Scientist: The target is a hydrogenase expression/formation C-terminal domain-containing protein from Sporomusaceae.

Target sequence: MAETDQTALAPLAKAVLEEVRQAYAALEEHGRGHTLFLDKLPLTPEERQTILDFLGQGEVSIKIEDALEPAQWRETAFSGIWHGVYCNLQDTPVLETIEIAWYPELAAAQREDVAKDGQRLNTWLNEQGSPT

Starting minibinder: SSRERFREEAKELIEERVAKGASYREILRGYVKVYAKYSSTSNISDVFEKLRKILFEDGFFPSLLQ

Colleague: All structures and binding outcomes here are computer predictions, not measurements.

Scientist: Does the variant with R17N, R25L and A36Q bind more tightly or more loosely than the starting binder?

Colleague: Far more loosely, by prediction, so the start remains the baseline. In that design, binder Arg17 forms a salt bridge with target Glu69, binder Arg25 hydrogen-bonds to the target backbone from Leu106 to Ala108, and binder Ala36 rests against target Phe37 and Leu95. Losing both arginines and enlarging the alanine could upset all three sites, but the variant cannot be placed reliably enough to tell.

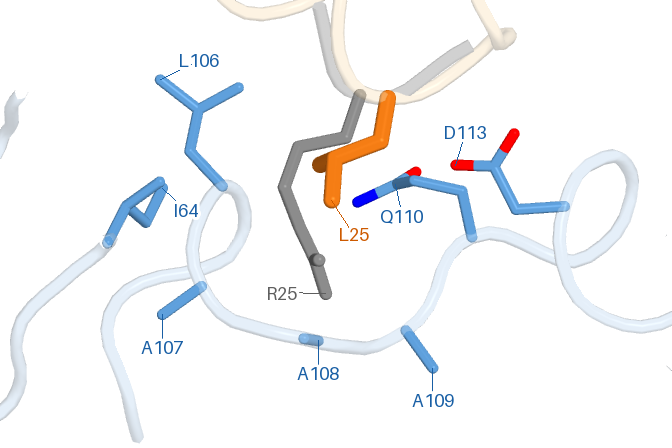
R25L, overlaid on the earlier pose near target Leu106, Ala107 and Ala108, with the old side chain gray, the new one orange and target residues blue. In every panel, a dashed line is a polar contact in that particular model; a bond that most other predictions lack is treated as absent in the text.

Scientist: Would S23K, Y24N and L65Y disrupt binding?

Colleague: No, predicted binding looks undisturbed, and the baseline stays. The new Lys23 gains a salt bridge to target Asp117, while Asn24 gives up the tyrosine's packing against target Gln110 and Glu112. Binder Tyr65 only grazes that glutamate. The pose shifts too, and the gains and losses may cancel.

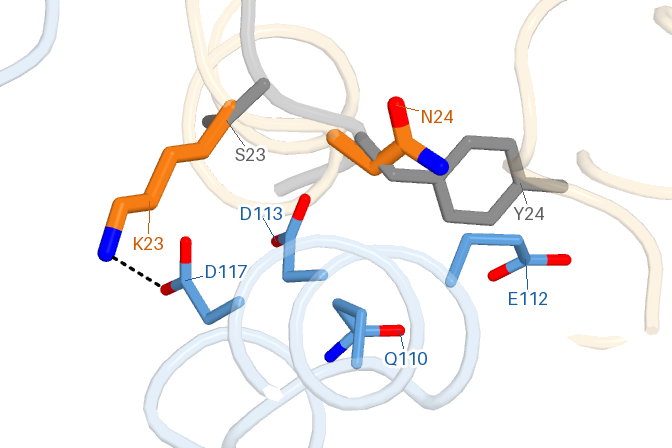
Y24N and S23K beside target Gln110, Glu112, Asp113 and Asp117.

Scientist: Is binding diminished in the S39Y variant?

Colleague: No, it is computed to be about the same, and the mutation is not kept. Serine and tyrosine at this binder loop position both just brush target Phe37 and Lys40, so the ring apparently finds little extra surface to cover.

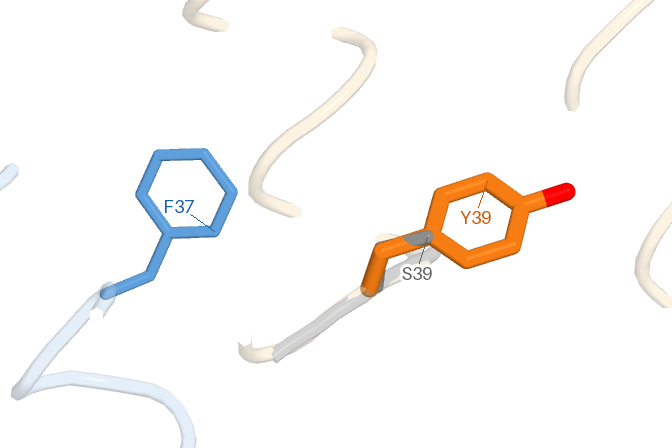
S39Y with target Phe37.

Scientist: True or false: relative to the baseline, A22R would favor binding.

Colleague: True, by a large predicted margin, and this becomes the baseline. Ala22, in a binder loop, has no lasting contact with the target, whereas arginine just reaches target Leu68 and Lys116. Elsewhere, binder Ile44 gains packing against target Phe37. These modest changes don't explain so large a gain.

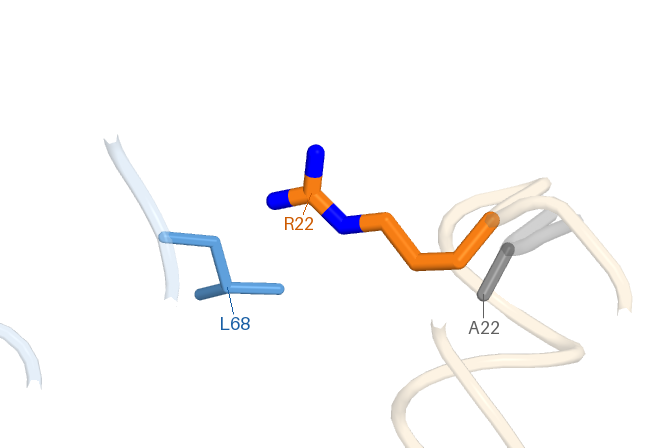
A22R with target Leu68.

Scientist: With E8K, R29I and T41S, is binding tighter or looser?

Colleague: Looser in the prediction, so the baseline holds. Arg29, on the binder's second helix, forms a salt bridge with target Asp66, hydrogen-bonds to the backbone of target Glu69 and lies against target Ile64, Tyr86 and Leu106. Isoleucine keeps much of the packing but neither polar link. Binder position 8 stays off the interface, and position 41 makes only glancing contacts. No single mutation can be blamed.

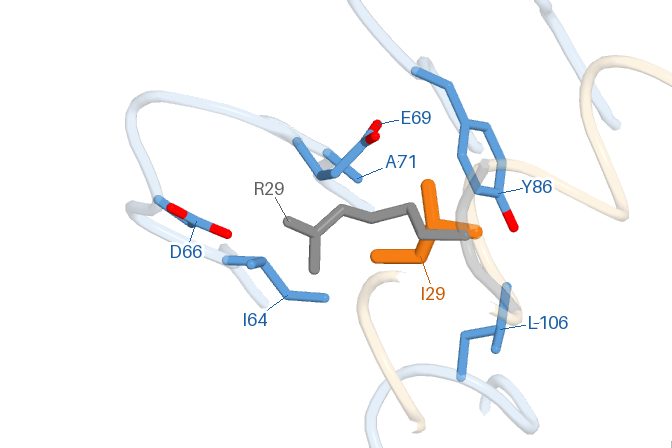
R29I among target Ile64, Asp66, Glu69, Tyr86 and Leu106.

Scientist: Would S42A disrupt binding?

Colleague: Yes, modelled binding is weaker, so serine stays. Binder Ser42, in a loop, makes a backbone-to-backbone hydrogen bond with target Phe37 and touches target Lys40 and Leu41. Alanine pairs with target Thr35 instead and leans on target Phe37, which loses its contact with binder Ile44. The hydroxyl may help set how the loop lines up along the target strand.

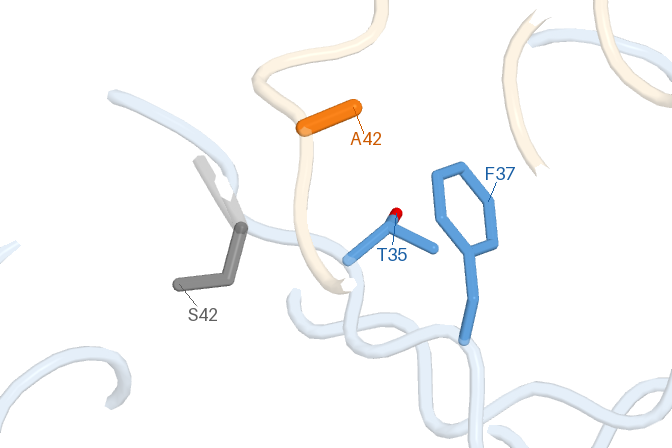
S42A near target Thr35 and Phe37, with the old binder overlaid on the new pose.

Scientist: Is binding diminished with L28H?

Colleague: Yes, it is predicted to fall sharply, and leucine is retained. Leu28, on the binder's second helix, sits against target Leu106. Histidine trades that for a hydrogen bond to target Gln110. Since this mutation comes alone, it suggests that the site needs nonpolar packing, which one hydrogen bond competing with water cannot replace.

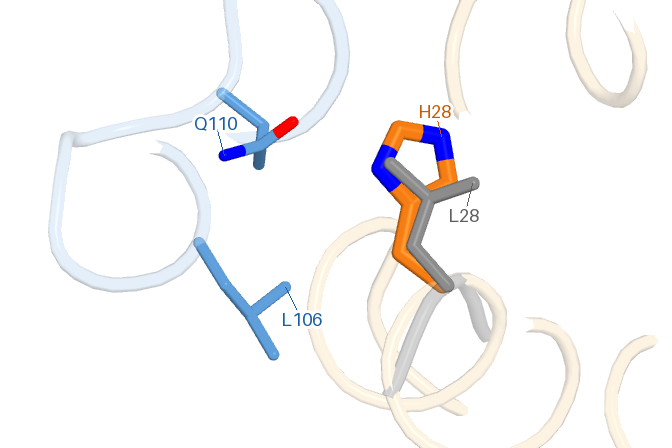
L28H beside target Leu106 and Gln110.

Scientist: True or false: V32S, K33Y and N43R together would favor binding.

Colleague: False; they are expected to disfavor it strongly, and none is kept. On the binder's second helix, Ser32 loses valine's packing against target Tyr86. Binder Tyr33 touches target Val94 but gives up lysine's salt bridge to target Glu69 and hydrogen bond to the backbone of target Cys87. In the binder loop, Arg43 replaces a hydrogen bond to target Glu19 with a salt bridge, which apparently doesn't compensate.

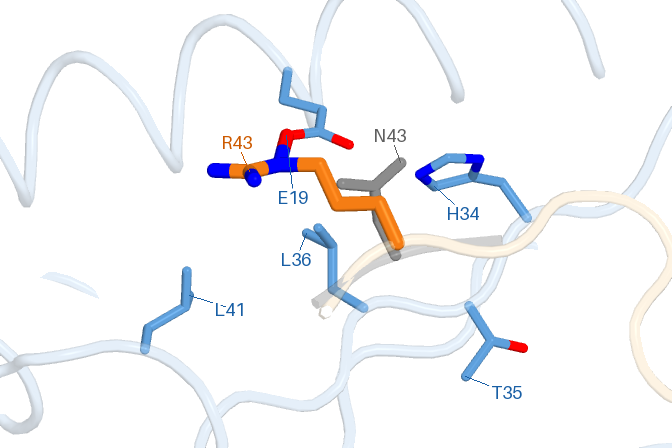
N43R near target Glu19, His34 and Leu36.

Scientist: Does the I44L variant bind more tightly or more loosely?

Colleague: More loosely, as modelled, so the baseline stands. Ile44, on the binder's third helix, contacts target Phe37 and shares a backbone hydrogen bond with target Thr35. Leucine touches both residues but lacks that bond. Moving the side chain's branch point may nudge the backbone out of position.

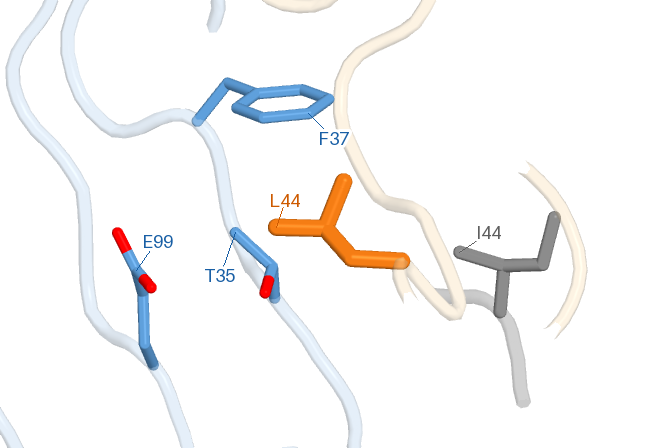
I44L near target Thr35, Phe37 and Glu99, with the old binder overlaid on the new pose.

Scientist: Would S23D, S45N and V47M disrupt binding?

Colleague: Yes, severely in the prediction, so they are dropped. Binder Asp23 puts a negative charge beside target Asp113, where repulsion is likely. On the binder's third helix, Asn45 loses serine's hydrogen bond to target His34, Met47 loses valine's faint contacts, and Ile44 comes away from target Phe37. Any of these could contribute.

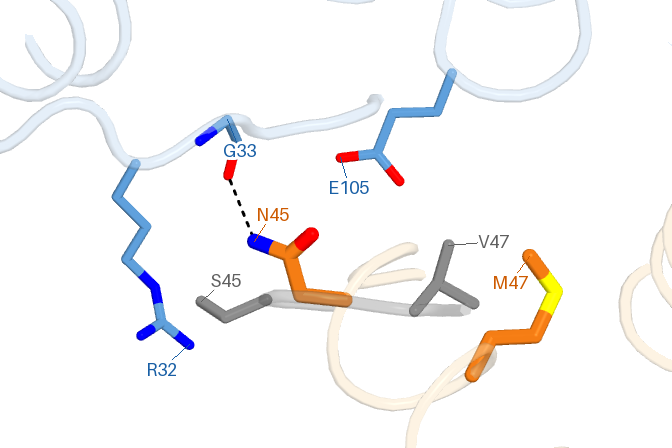
S45N and V47M with target Arg32, Gly33 and Glu105, the old binder overlaid on the new pose.

Scientist: Is binding diminished in the variant with Y24M, R29I and T41S?

Colleague: No, predicted binding is enhanced, and all three join A22R in the baseline. Like the tyrosine, binder Met24 lies against target Gln110 and Glu112 and keeps a backbone hydrogen bond to target Asp113. Binder Ile29 again loses arginine's polar links while packing against target Glu69, Tyr86 and Leu106, and binder Ser41 now hydrogen-bonds to target Glu19.

R29I and T41S fare worse alongside E8K, so the accompanying mutation matters. Methionine may help, the lysine may hurt, or both.

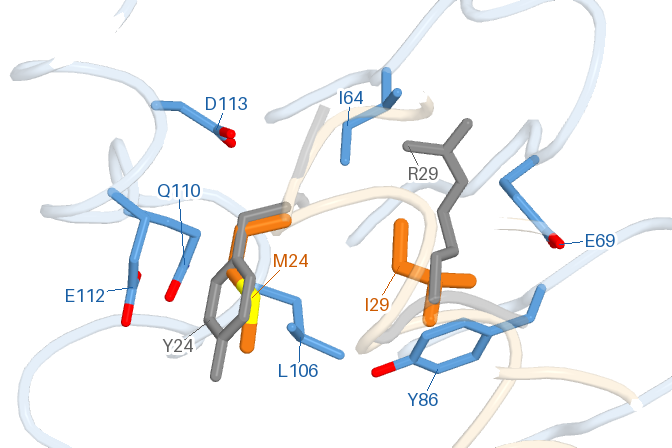
R29I and Y24M with target Glu69, Tyr86, Leu106, Gln110 and Glu112.

Scientist: True or false: L64F would favor binding over this baseline.

Colleague: False; computed binding is essentially unaffected, so leucine stays. Leu64, on the binder's fourth helix, makes no stable target contact, and phenylalanine only skims target Asp113 and Lys116. Such light contact with charged residues probably offers the ring little.

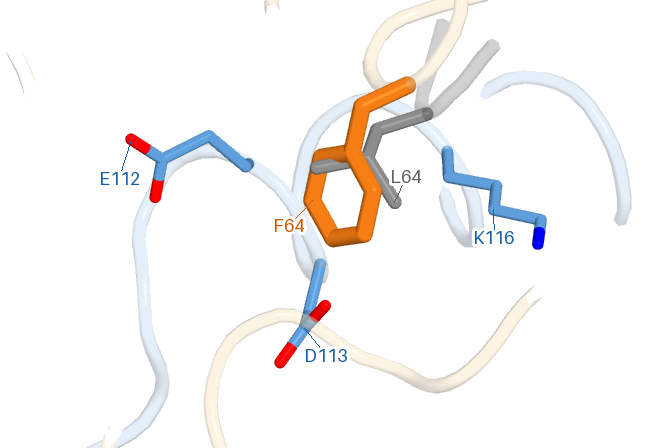
L64F near target Glu112, Asp113 and Lys116.

Scientist: Does Y35L make binding tighter or looser?

Colleague: Neither; it is predicted to bind about as well, and the baseline is unchanged. Both side chains reach from the binder's second helix to target Phe37, while a few contacts come and go elsewhere. Nonpolar bulk seems sufficient here, without the ring or hydroxyl.

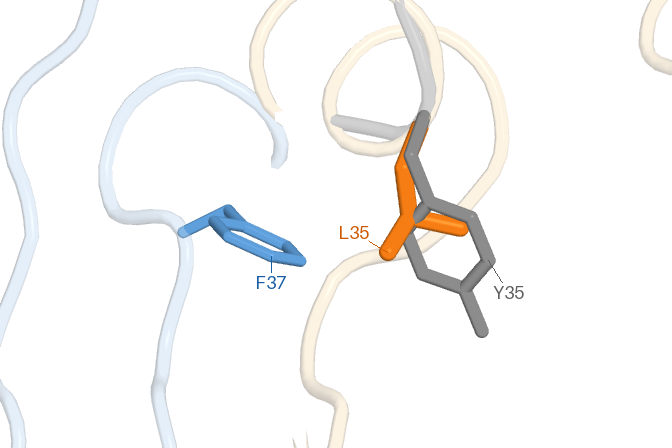
Y35L beside target Phe37.

Scientist: Would S39F, S41N and R52N disrupt binding?

Colleague: Yes, the predicted loss is large, and none is adopted. In the baseline, Arg52 on the binder's third helix hydrogen-bonds to target Gln110 and forms a salt bridge with target Glu112. The shorter, neutral asparagine holds no contact there. Binder Asn41 exchanges serine's hydrogen bond to target Glu19 for packing against target His34, and binder position 39 remains peripheral. The lost polar links are a plausible cause, though their effects can't be separated.

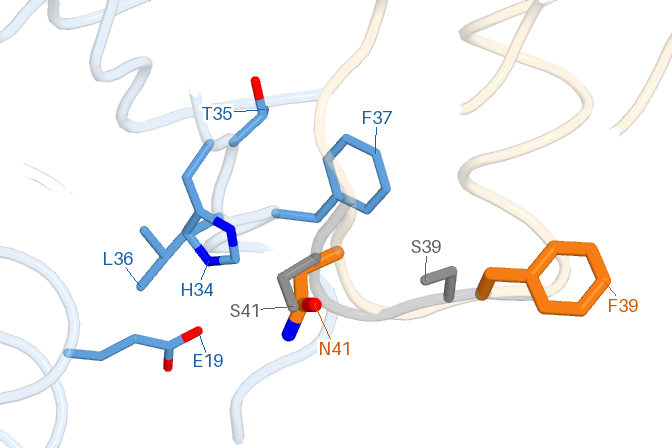
S41N and S39F with target Glu19, His34 and Phe37.

Scientist: Is binding diminished by R17K?

Colleague: No, modelled binding is about level, and arginine stays. From the binder's first helix, lysine preserves the salt bridge to target Glu69 but loses arginine's packing against that residue and target Leu68. The charge seems to matter more than the packing.

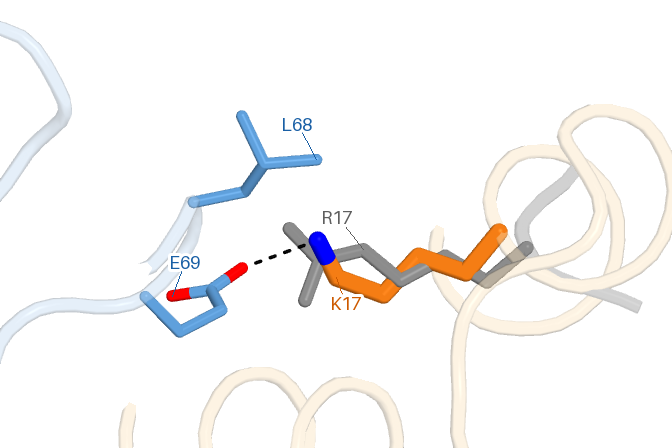
R17K beside target Leu68 and Glu69.

Scientist: True or false: A36L, R52D and L64Y would favor binding.

Colleague: False; they are predicted to weaken it greatly, so the baseline holds. Binder Leu36 keeps alanine's contacts with target Phe37 and Leu95 and adds target Lys40, but binder Val32 and Tyr35 lose their hold on that phenylalanine, perhaps through crowding. Binder Asp52 reverses the charge and loses all of arginine's contacts. Binder Tyr64 gains packing against target Glu112, apparently too little to offset the rest.

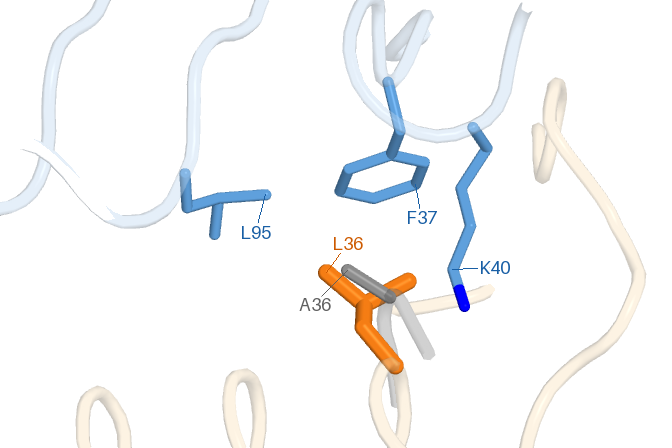
A36L among target Phe37, Lys40 and Leu95.

Scientist: Does the I44M variant bind more tightly or more loosely?

Colleague: Neither; expected binding is about the same, and isoleucine stays. Both side chains nestle against target Thr35 and Phe37. Flexible, unbranched methionine may adapt more readily than leucine, although those two variants are compared with different baselines.

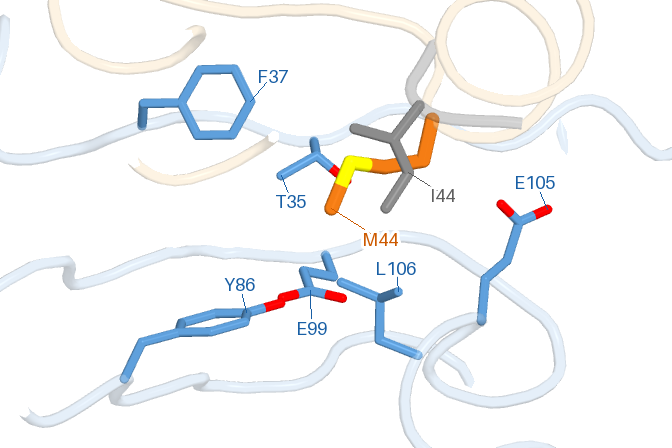
I44M with target Thr35, Phe37, Tyr86 and Leu106.

Scientist: Which design is best overall?

Colleague: The one carrying A22R, Y24M, R29I and T41S. It has a confidently modelled interface and is predicted to bind far better than the start.

Final sequence: SSRERFREEAKELIEERVAKGRSMREILIGYVKVYAKYSSSSNISDVFEKLRKILFEDGFFPSLLQ

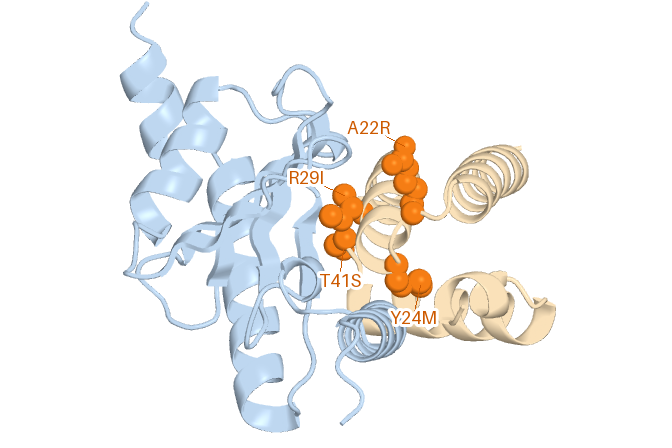
The final complex, with the target pale blue, the binder pale orange and the side chains that differ from the start as orange spheres.

Scientist: What does this target want from a binder?

Colleague: The predictions favor a nonpolar face on the binder's second helix, made of Leu28, Ile29, Val32, Tyr35 and Ala36, covering target Phe37, Tyr86, Leu95 and Leu106. Binder Leu28 has the clearest individual support, while position 35 also accepts leucine. Along the target strand at Thr35 and Phe37, they favor serine at binder position 42 and isoleucine or methionine at 44.

Polar contacts surround that core. Binder Lys33 and either arginine or lysine at 17 pair with target Glu69, binder Arg25 grips the target backbone, binder Ser41 reaches target Glu19, and binder Arg52 pairs with target Glu112. Except at position 17, support for these comes from contacts and combined mutations, as it does for binder Met24. Arginine at binder position 22 is strongly favored over alanine, though its contacts don't show why.

The predictions argue against L28H, S42A and I44L and, less certainly, against bulk at binder position 36 or a negative charge at 23 or 52. Adding an aromatic ring at binder position 39 or 64 brings no predicted gain.